# Tuning a nanobody against dihydroneopterin monophosphate aldolase

The target was dihydroneopterin monophosphate aldolase from Thermococci, possibly one domain of it: MKARIIYRASFDAAHAVKIEEWEELHGHTFSLEVVVEGEIKKGYVMDFLKLKKVVDGVVKELDHRNLNKIMDNPTTENIALWISERIRKNLPGDVKLKRLSLWEGNEFGVELEW

The starting binder was a 119-residue nanobody: EVQLVESGGGVVQPGGSLRLSCAASGFTFSWYIMSWVRQAPGKGPEWVSEIFVGGNIAFYADSVKGRFTISRDNSKNTLYLQMNSLRPEDTALYYCATDTGHPDSIDSSSQGTLVTVSS

Predicted complex (target, then binder):
């Protein structure tokens, strides 16, 4: 039987994005929800504290940073893709990243699904 | 057969350095969070460090932060521990272990590698 486990985190970062023209650099609190899936064996899918360590380890690289120094054109979609790749490569065994949502403040969000 | 074989231990003076290796076989190494554990004479096991499967997320016991660096090479199925600024209290038998956060257990036999820090 498979189950999904969910971890939520947040970080503060600054970014400027280009749609047609570059906007001014500005900051947000970003809210992140990570959903991973695996088989339930011996009563669990994955240790919650290990999931927390993976996600917190990834977002720590962005927290209190200027994202334009870290990635090209840091739209909310590009930030979410950046985070998802780094989480995926650190999930143990056959545990899979299934959903990731990233919110910019409390109005706009992106959801990735696999 | 699942095996973890440690090497690189020895006798070194305080302030010296050693690099430990752990060669893994018989399982999919890149699926597992790996850790170093040490056991000093007359004491119980002490967790030292762990490294996640991607190799870029690692954690350390407070007693070794800034002096020890864990790393892994998944293409060679090998785990490493670089130990710098060694102290007499680092004297212990060092062994590697899987720490999957995953319910599948791995039984492995391991002798460990002895590190002795003395003048």
């Amino acid at each position: 039987m498979k189950a999904r486990i969910i971890y939520r985190a947040s970080f503060d970062a600054a970014h400027a994005v280009k749609i047609e023209e570059w906007e001014e650099l500005h900051g947000h609190t970003f809210s992140l929800e990570v959903v991973v899936e695996g088989e339930i064996k011996k009563g669990y899918v994955m240790d919650f504290l290990k999931l927390k360590k993976v996600v917190d380890g990834v977002v720590k690289e962005l927290d209190h940073r200027n994202l334009n120094k870290i990635m090209d054109n840091p739209t909310t979609e590009n930030i979410a893709l950046w985070i998802s790749e780094r989480i995926r490569k650190n999930l143990p065994g056959d545990v899979k990243l299934k959903r990731l949502s990233l919110w910019e403040g409390n109005e706009f969000g992106v959801e990735l699904e696999w | 057969e699942v095996q973890l074989v440690e090497s690189g231990g020895g006798v070194v003076q305080p302030g010296g350095s050693l690099r430990l290796s752990c060669a893994a076989s018989g399982f999919t190494f890149s699926w597992y969070i790996m850790s170093w554990v040490r056991q000093a004479p007359g004491k119980g096991p002490e967790w030292v460090s762990e490294i996640f499967v991607g190799g870029n997320i690692a954690f350390y016991a407070d007693s070794v932060k800034g002096r020890f660096t864990i790393s892994r090479d998944n293409s060679k199925n090998t785990l490493y521990l670089q130990m710098n600024s060694l102290r007499p209290e680092d004297t212990a038998l060092y062994y590697c272990a899987t720490d999957t956060g995953h319910p599948d257990s791995i039984d492995s036999s391991s002798q460990g590698t002895l590190v002795t820090v003395s003048s």

The site combined lysine-rich helical surface (including target K50, K53, V54, G57, K89 and N90) with loops spanning target K41–D47 and L91–V95. Numbering is sequential along each chain, not by antibody convention, and residues are the binder's unless labelled as target.

All structures and outcomes came from computation, not from an assay. Each mutant was built on and compared with the parent, the best design up to that point.

## 1. F52->H + N56->Y + F59->W

F52 lay against target K50, K53 and V54, N56 hydrogen-bonded to target N90, and F59 touched target K53. When modeled, the combination appeared to impair binding. No reliable pose emerged, so the cause stayed unclear.

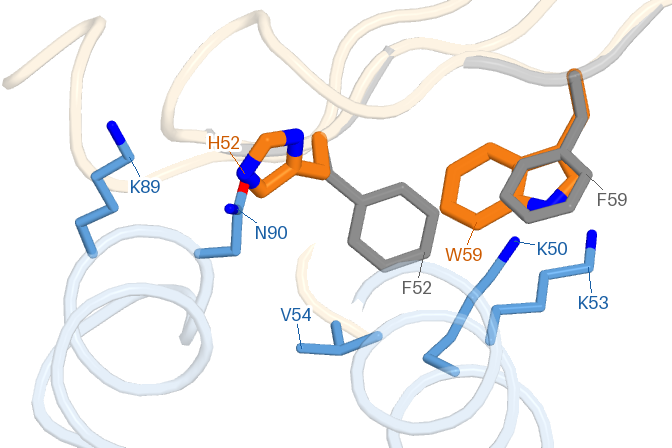
F52->H + F59->W overlaid on the parent's pose near target K50, K53 and V54, with old side chains gray, new ones orange and target residues blue. These views use one predicted model apiece and draw its polar contacts as dashes; a bond that most other predictions lack is treated as absent in the text.

## 2. I33->T + G54->M + D99->N

I33 touched target K50 and P92, G54's backbone bonded to target K89 and N90, and D99 formed a salt bridge with target K50. Relative to the parent, these mutations lowered predicted affinity. The binder could not be placed confidently; lost charge pairing or crowding at position 54 may have contributed.

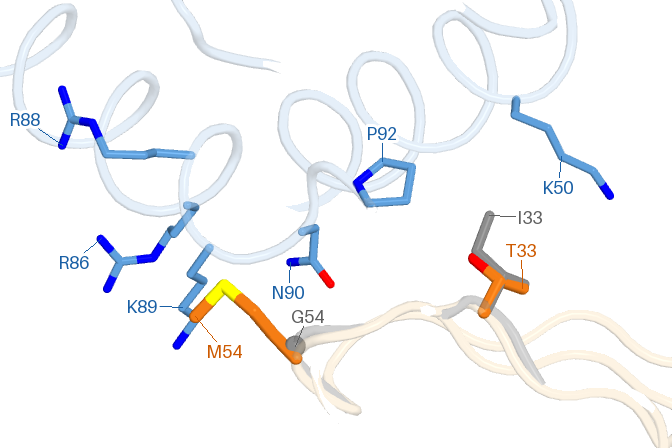
I33->T + G54->M overlaid on the parent's pose near target K50, K89, N90 and P92.

## 3. W31->Y + I33->W + E50->L

W31 met target G93, I33 touched target K50 and P92, and E50 bridged target K50 and K53. In this binder, the changes reduced predicted binding. The pose was uncertain, but leucine cannot pair with lysines, and tryptophan may have overfilled position 33.

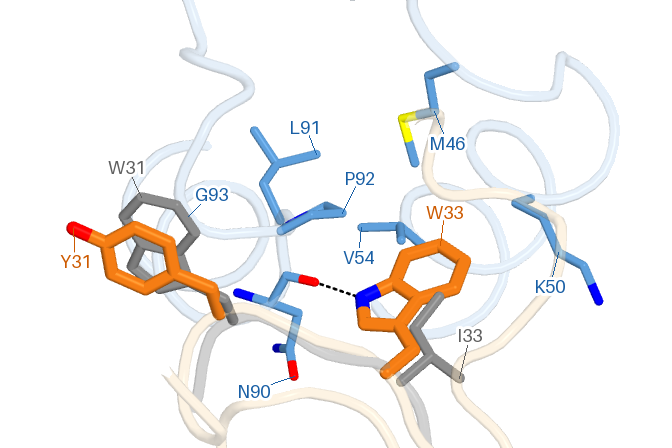
I33->W + W31->Y near target K50, P92 and G93.

## 4. V53->P

V53 rested against target N90 and P92. The predicted consequence was greatly strengthened binding, and this mutant became the parent. P53 still touched target N90, while D104 gained packing against target K41. These small shifts hardly explain the gain. Proline restricts the backbone and may have held the loop in a shape suited to binding.

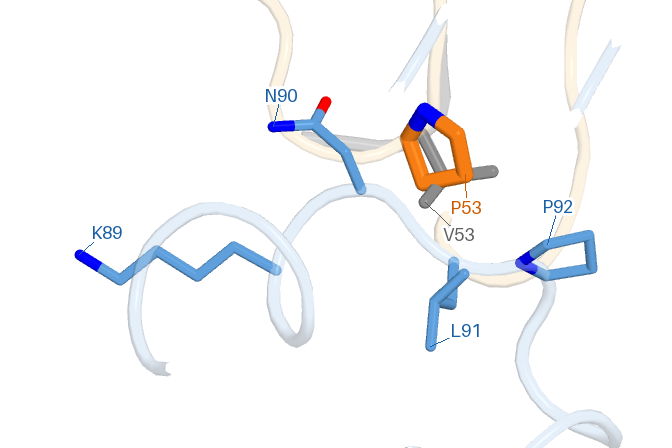
V53->P near target K89, N90, L91 and P92.

## 5. F59->E + P103->Y + D104->K

F59 touched target K53, P103 sat against target K41, Y44 and V45, and D104 paired with target K41. The modeled mutant appeared to bind less well. E59 still touched target K53, and H102 gained contact with target V45. Y103's backbone bonded to target Y44, which K104 only grazed. Losing the proline's packing may have outweighed these gains.

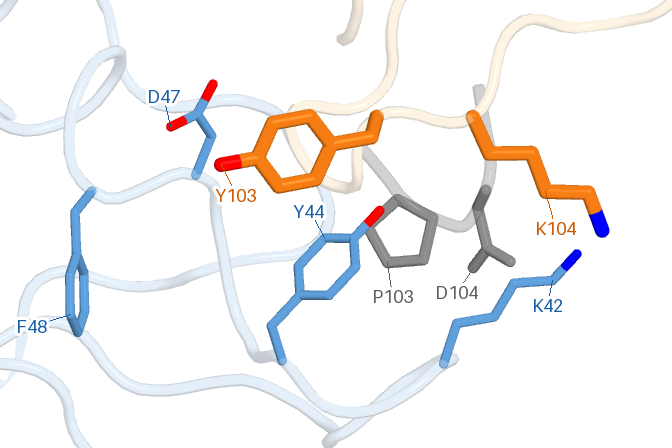
P103->Y + D104->K near target K42, Y44 and D47, with the parent overlaid on the new pose.

## 6. W31->Y + F52->T + P103->D

W31 met target G93, F52 covered target K50, K53, V54 and N90, and P103 fitted against the loop around target Y44. Predicted affinity fell far below the parent's. No trustworthy pose remained, perhaps because nonpolar packing was removed from separate parts of the interface at once.

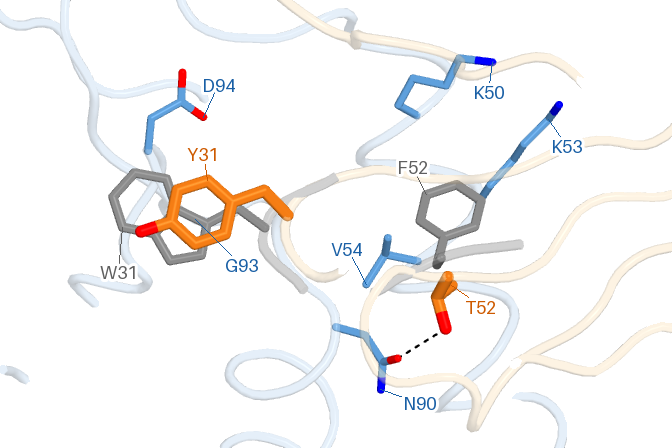
F52->T + W31->Y near target K50, K53, V54 and G93.

## 7. G54->D

G54 hydrogen-bonded through its backbone to target K89 and N90. This single mutation sharply reduced predicted binding. D54 packed against target N90 and kept that backbone bond, but the bond to target K89 disappeared, as did N56's bond to target N90. The turn probably needed glycine's small size or backbone freedom.

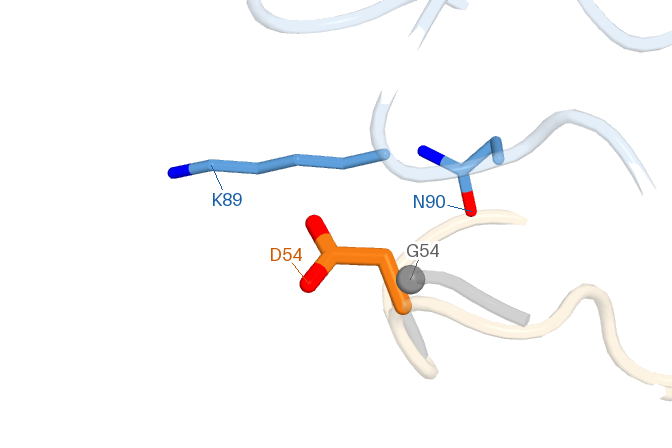
G54->D near target K89 and N90.

## 8. F59->Y + H102->Y + S105->E

F59 touched target K53, H102 contacted target P92 and bonded to target D94, and S105 had no stable partner. The computed result was stronger binding, and all three mutations joined P53 in the new parent.

Y59 added a hydrogen bond to the backbone of target K53. Y102 kept histidine's contacts and also packed against target G93 and V95, while E105 only brushed target Y44. The tyrosines, each offering a ring and a hydroxyl, are plausible contributors, though no mutation was tested alone.

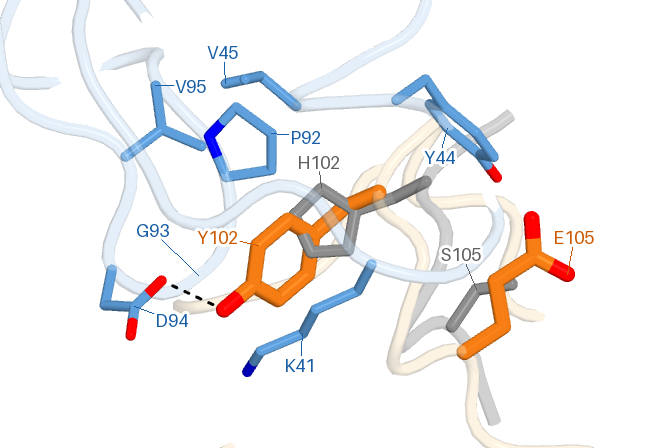
H102->Y + S105->E near target Y44, P92, G93, D94 and V95.

## 9. G54->K + I57->S + Y102->K

G54 bonded to target K89 and N90, I57 covered target V54, G57 and N90, and Y102 lay along target P92–V95. In the model, these substitutions severely impaired binding. There was no dependable pose; adding lysines near a lysine-rich surface while removing packing was probably unfavorable.

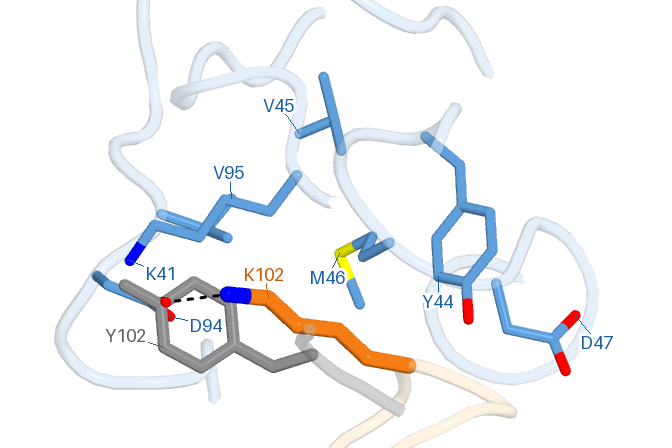
Y102->K near target K41, Y44, D47 and D94.

## 10. D104->G

D104 packed against target K41 and formed a salt bridge with it. Predicted affinity stayed about level with the parent, which was retained. G104 had no lasting contact, and P103 lost its backbone bond to target K42. These interactions apparently added little net benefit, as is common for polar contacts competing with water.

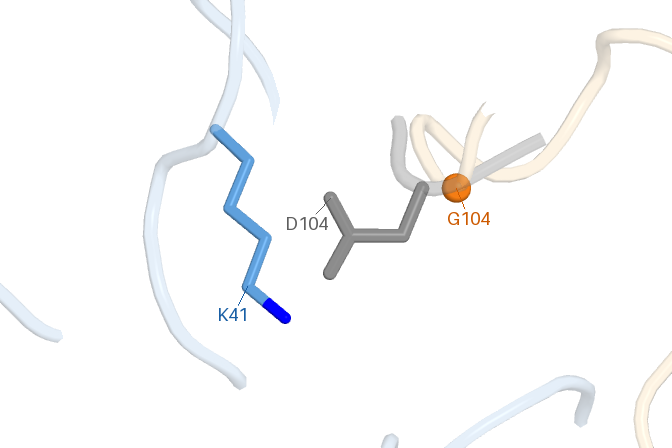
D104->G near target K41.

## 11. E50->W + I57->D + Y102->K

E50 paired with target K50 and K53, I57 covered the patch around target V54, and Y102 lined target P92–V95. Here the mutations greatly reduced predicted binding. The pose was unresolved. Removing salt bridges and putting charge on a nonpolar patch were both plausible costs.

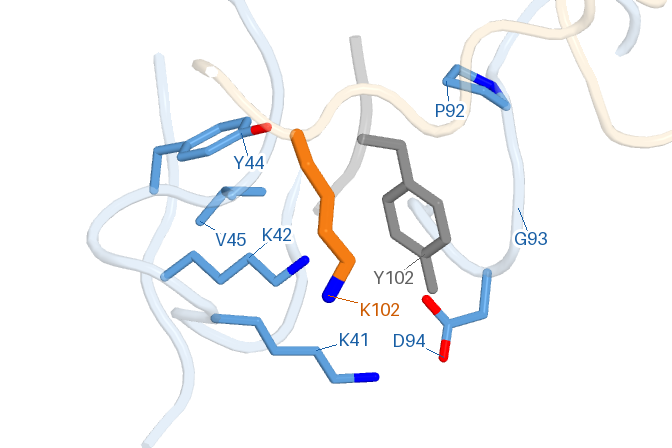
Y102->K overlaid on the parent's pose near target P92, G93 and D94.

## 12. P53->N + I57->F + Y102->R

P53 touched target N90 and P92, I57 met target V54, G57 and N90, and Y102 lined target P92–V95. The predicted consequence was much weaker binding.

Yet new contacts formed: N53 bonded to the backbone of target L91, and F57 reached target V58. R102 paired with target D94 and bonded to the backbones of target E39, Y44 and V45. It also approached the like-charged target K41, and P103 and D104 lost contacts. Repulsion and the loss of proline's rigidity may have outweighed the additions.

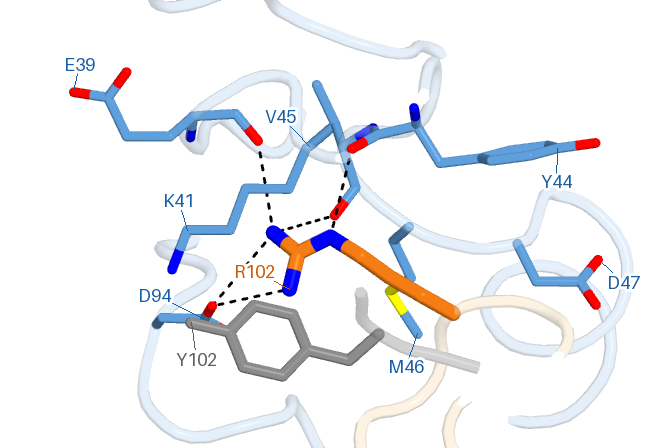
Y102->R near target E39, K41, Y44, V45 and D94.

## 13. W31->Y + Y59->F + Y102->M

W31 met target G93, Y59 bonded to the backbone of target K53, and Y102 lined target P92–V95. Modeling suggested impaired binding. Y31 preserved tryptophan's contacts, but F59 lacked the hydrogen bond. M102 shifted to target K41 and Y44, while P103 traded several contacts for target D47. Both replaced tyrosines may therefore have mattered.

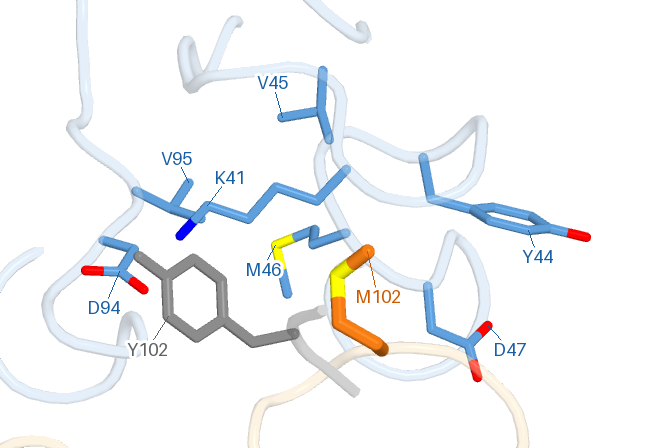
Y102->M near target K41, Y44 and D94.

## 14. W31->N + F52->Q + I57->E

W31 rested on target G93, while F52 and I57 both covered target V54 and N90. Against the parent, predicted affinity dropped steeply. No convincing pose was found, consistent with polar side chains being poor substitutes for this nonpolar packing.

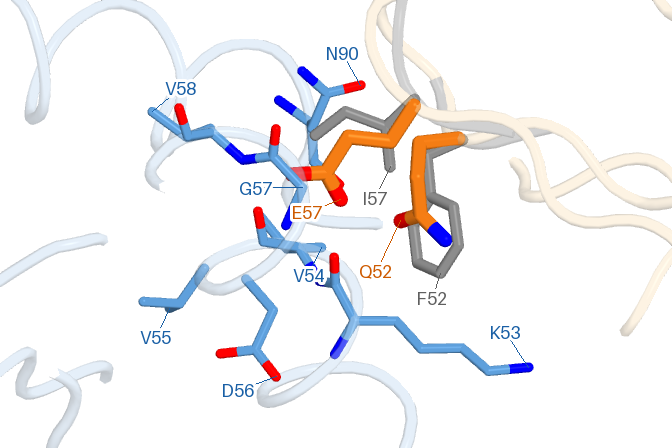
F52->Q + I57->E overlaid on the parent's pose near target K53, V54, G57 and N90.

## 15. Y59->W + G101->M + P103->V

Y59 engaged target K53, G101 shared a backbone bond with target D47, and P103 touched target K41, Y44 and V45. In this background, the mutations greatly reduced computed binding. W59 kept tyrosine's contacts and added target D56. However, M101 and V103 made no steady contact, and Y102 lost target P92, G93 and D94, suggesting that the binder's loop had been dislodged.

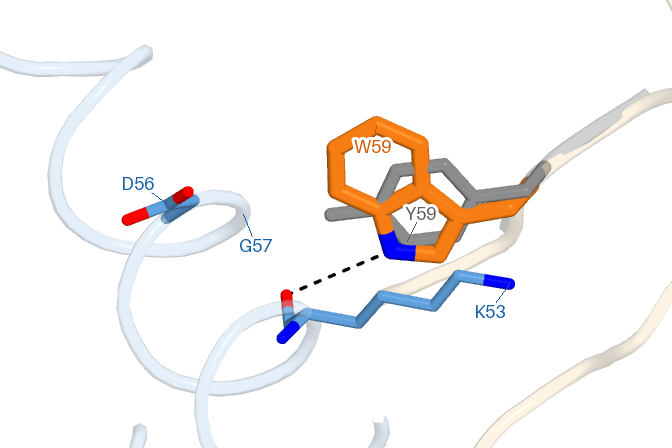
Y59->W near target K53, D56 and G57.

## 16. G54->S

G54 made backbone bonds to target K89 and N90. The modeled consequence was weakened binding. S54 kept both bonds, packed against target K89 and added a hydrogen bond to target N90, so contacts do not explain the loss. As with aspartate, a side chain may have strained a turn suited to glycine.

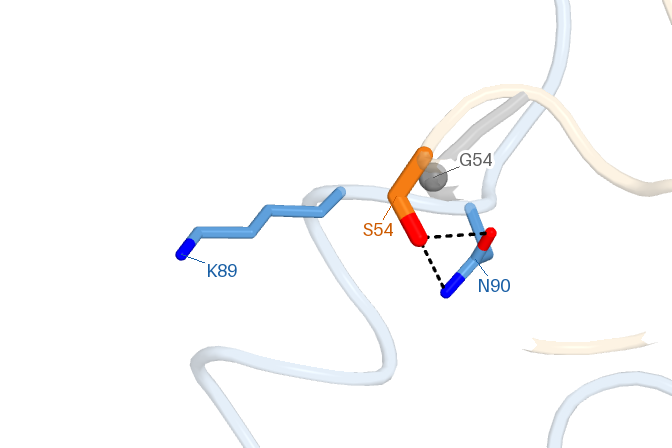
G54->S near target K89 and N90.

## 17. I57->Y + Y102->F + P103->I

I57 covered target V54, G57 and N90, Y102 bonded to target D94, and P103 lay on target K41, Y44 and V45. Once modeled, this set appeared to impair binding. Y57 bonded to target E61 and exchanged target V54 for V58. F102 and I103 had no stable contacts, and D104 lost target K41. Gains along the helices probably could not offset the loop's release.

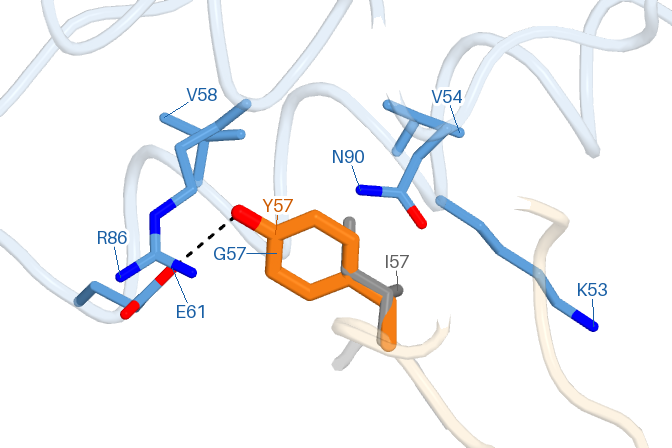
I57->Y near target V54, G57, V58, E61 and N90.

## The resulting design and what the target favors

Mutant 8 ranked best, carrying V53->P + F59->Y + H102->Y + S105->E. Its predicted binding was far better than the starting design's, with moderate confidence in the modeled interface.

Its sequence was: EVQLVESGGGVVQPGGSLRLSCAASGFTFSWYIMSWVRQAPGKGPEWVSEIFPGGNIAYYADSVKGRFTISRDNSKNTLYLQMNSLRPEDTALYYCATDTGYPDEIDSSSQGTLVTVSS

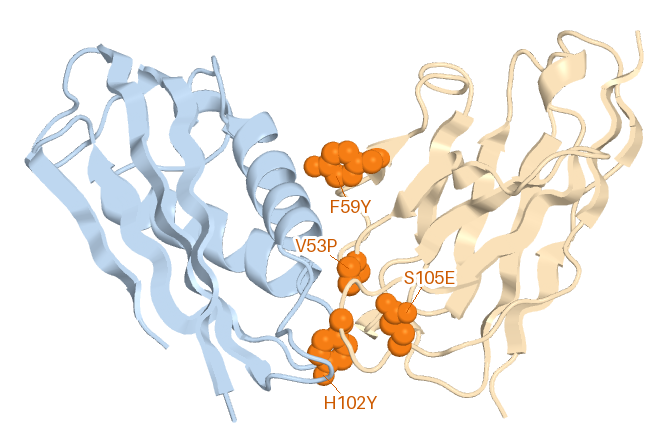
The whole final complex, with the target pale blue, the binder pale orange and side chains that differ from the start as orange spheres.

The predictions most clearly favor proline at binder position 53 and glycine at 54, beside target K89 and N90; single mutations support both. Evidence from combined mutations is less direct. It favors nonpolar F52 and I57 over target V54, acidic E50 and D99 facing target K50, and an aromatic hydrogen-bond donor at 59 beside target K53. It also favors G101, Y102 and P103 together against the two target loops, whereas D104 appears dispensable.

The predictions argue against side chains at 54, polar replacements at 52 and 57, and positive charge at 102. They also caution against gaining contacts in one place while disturbing the fit of binder residues 101–103.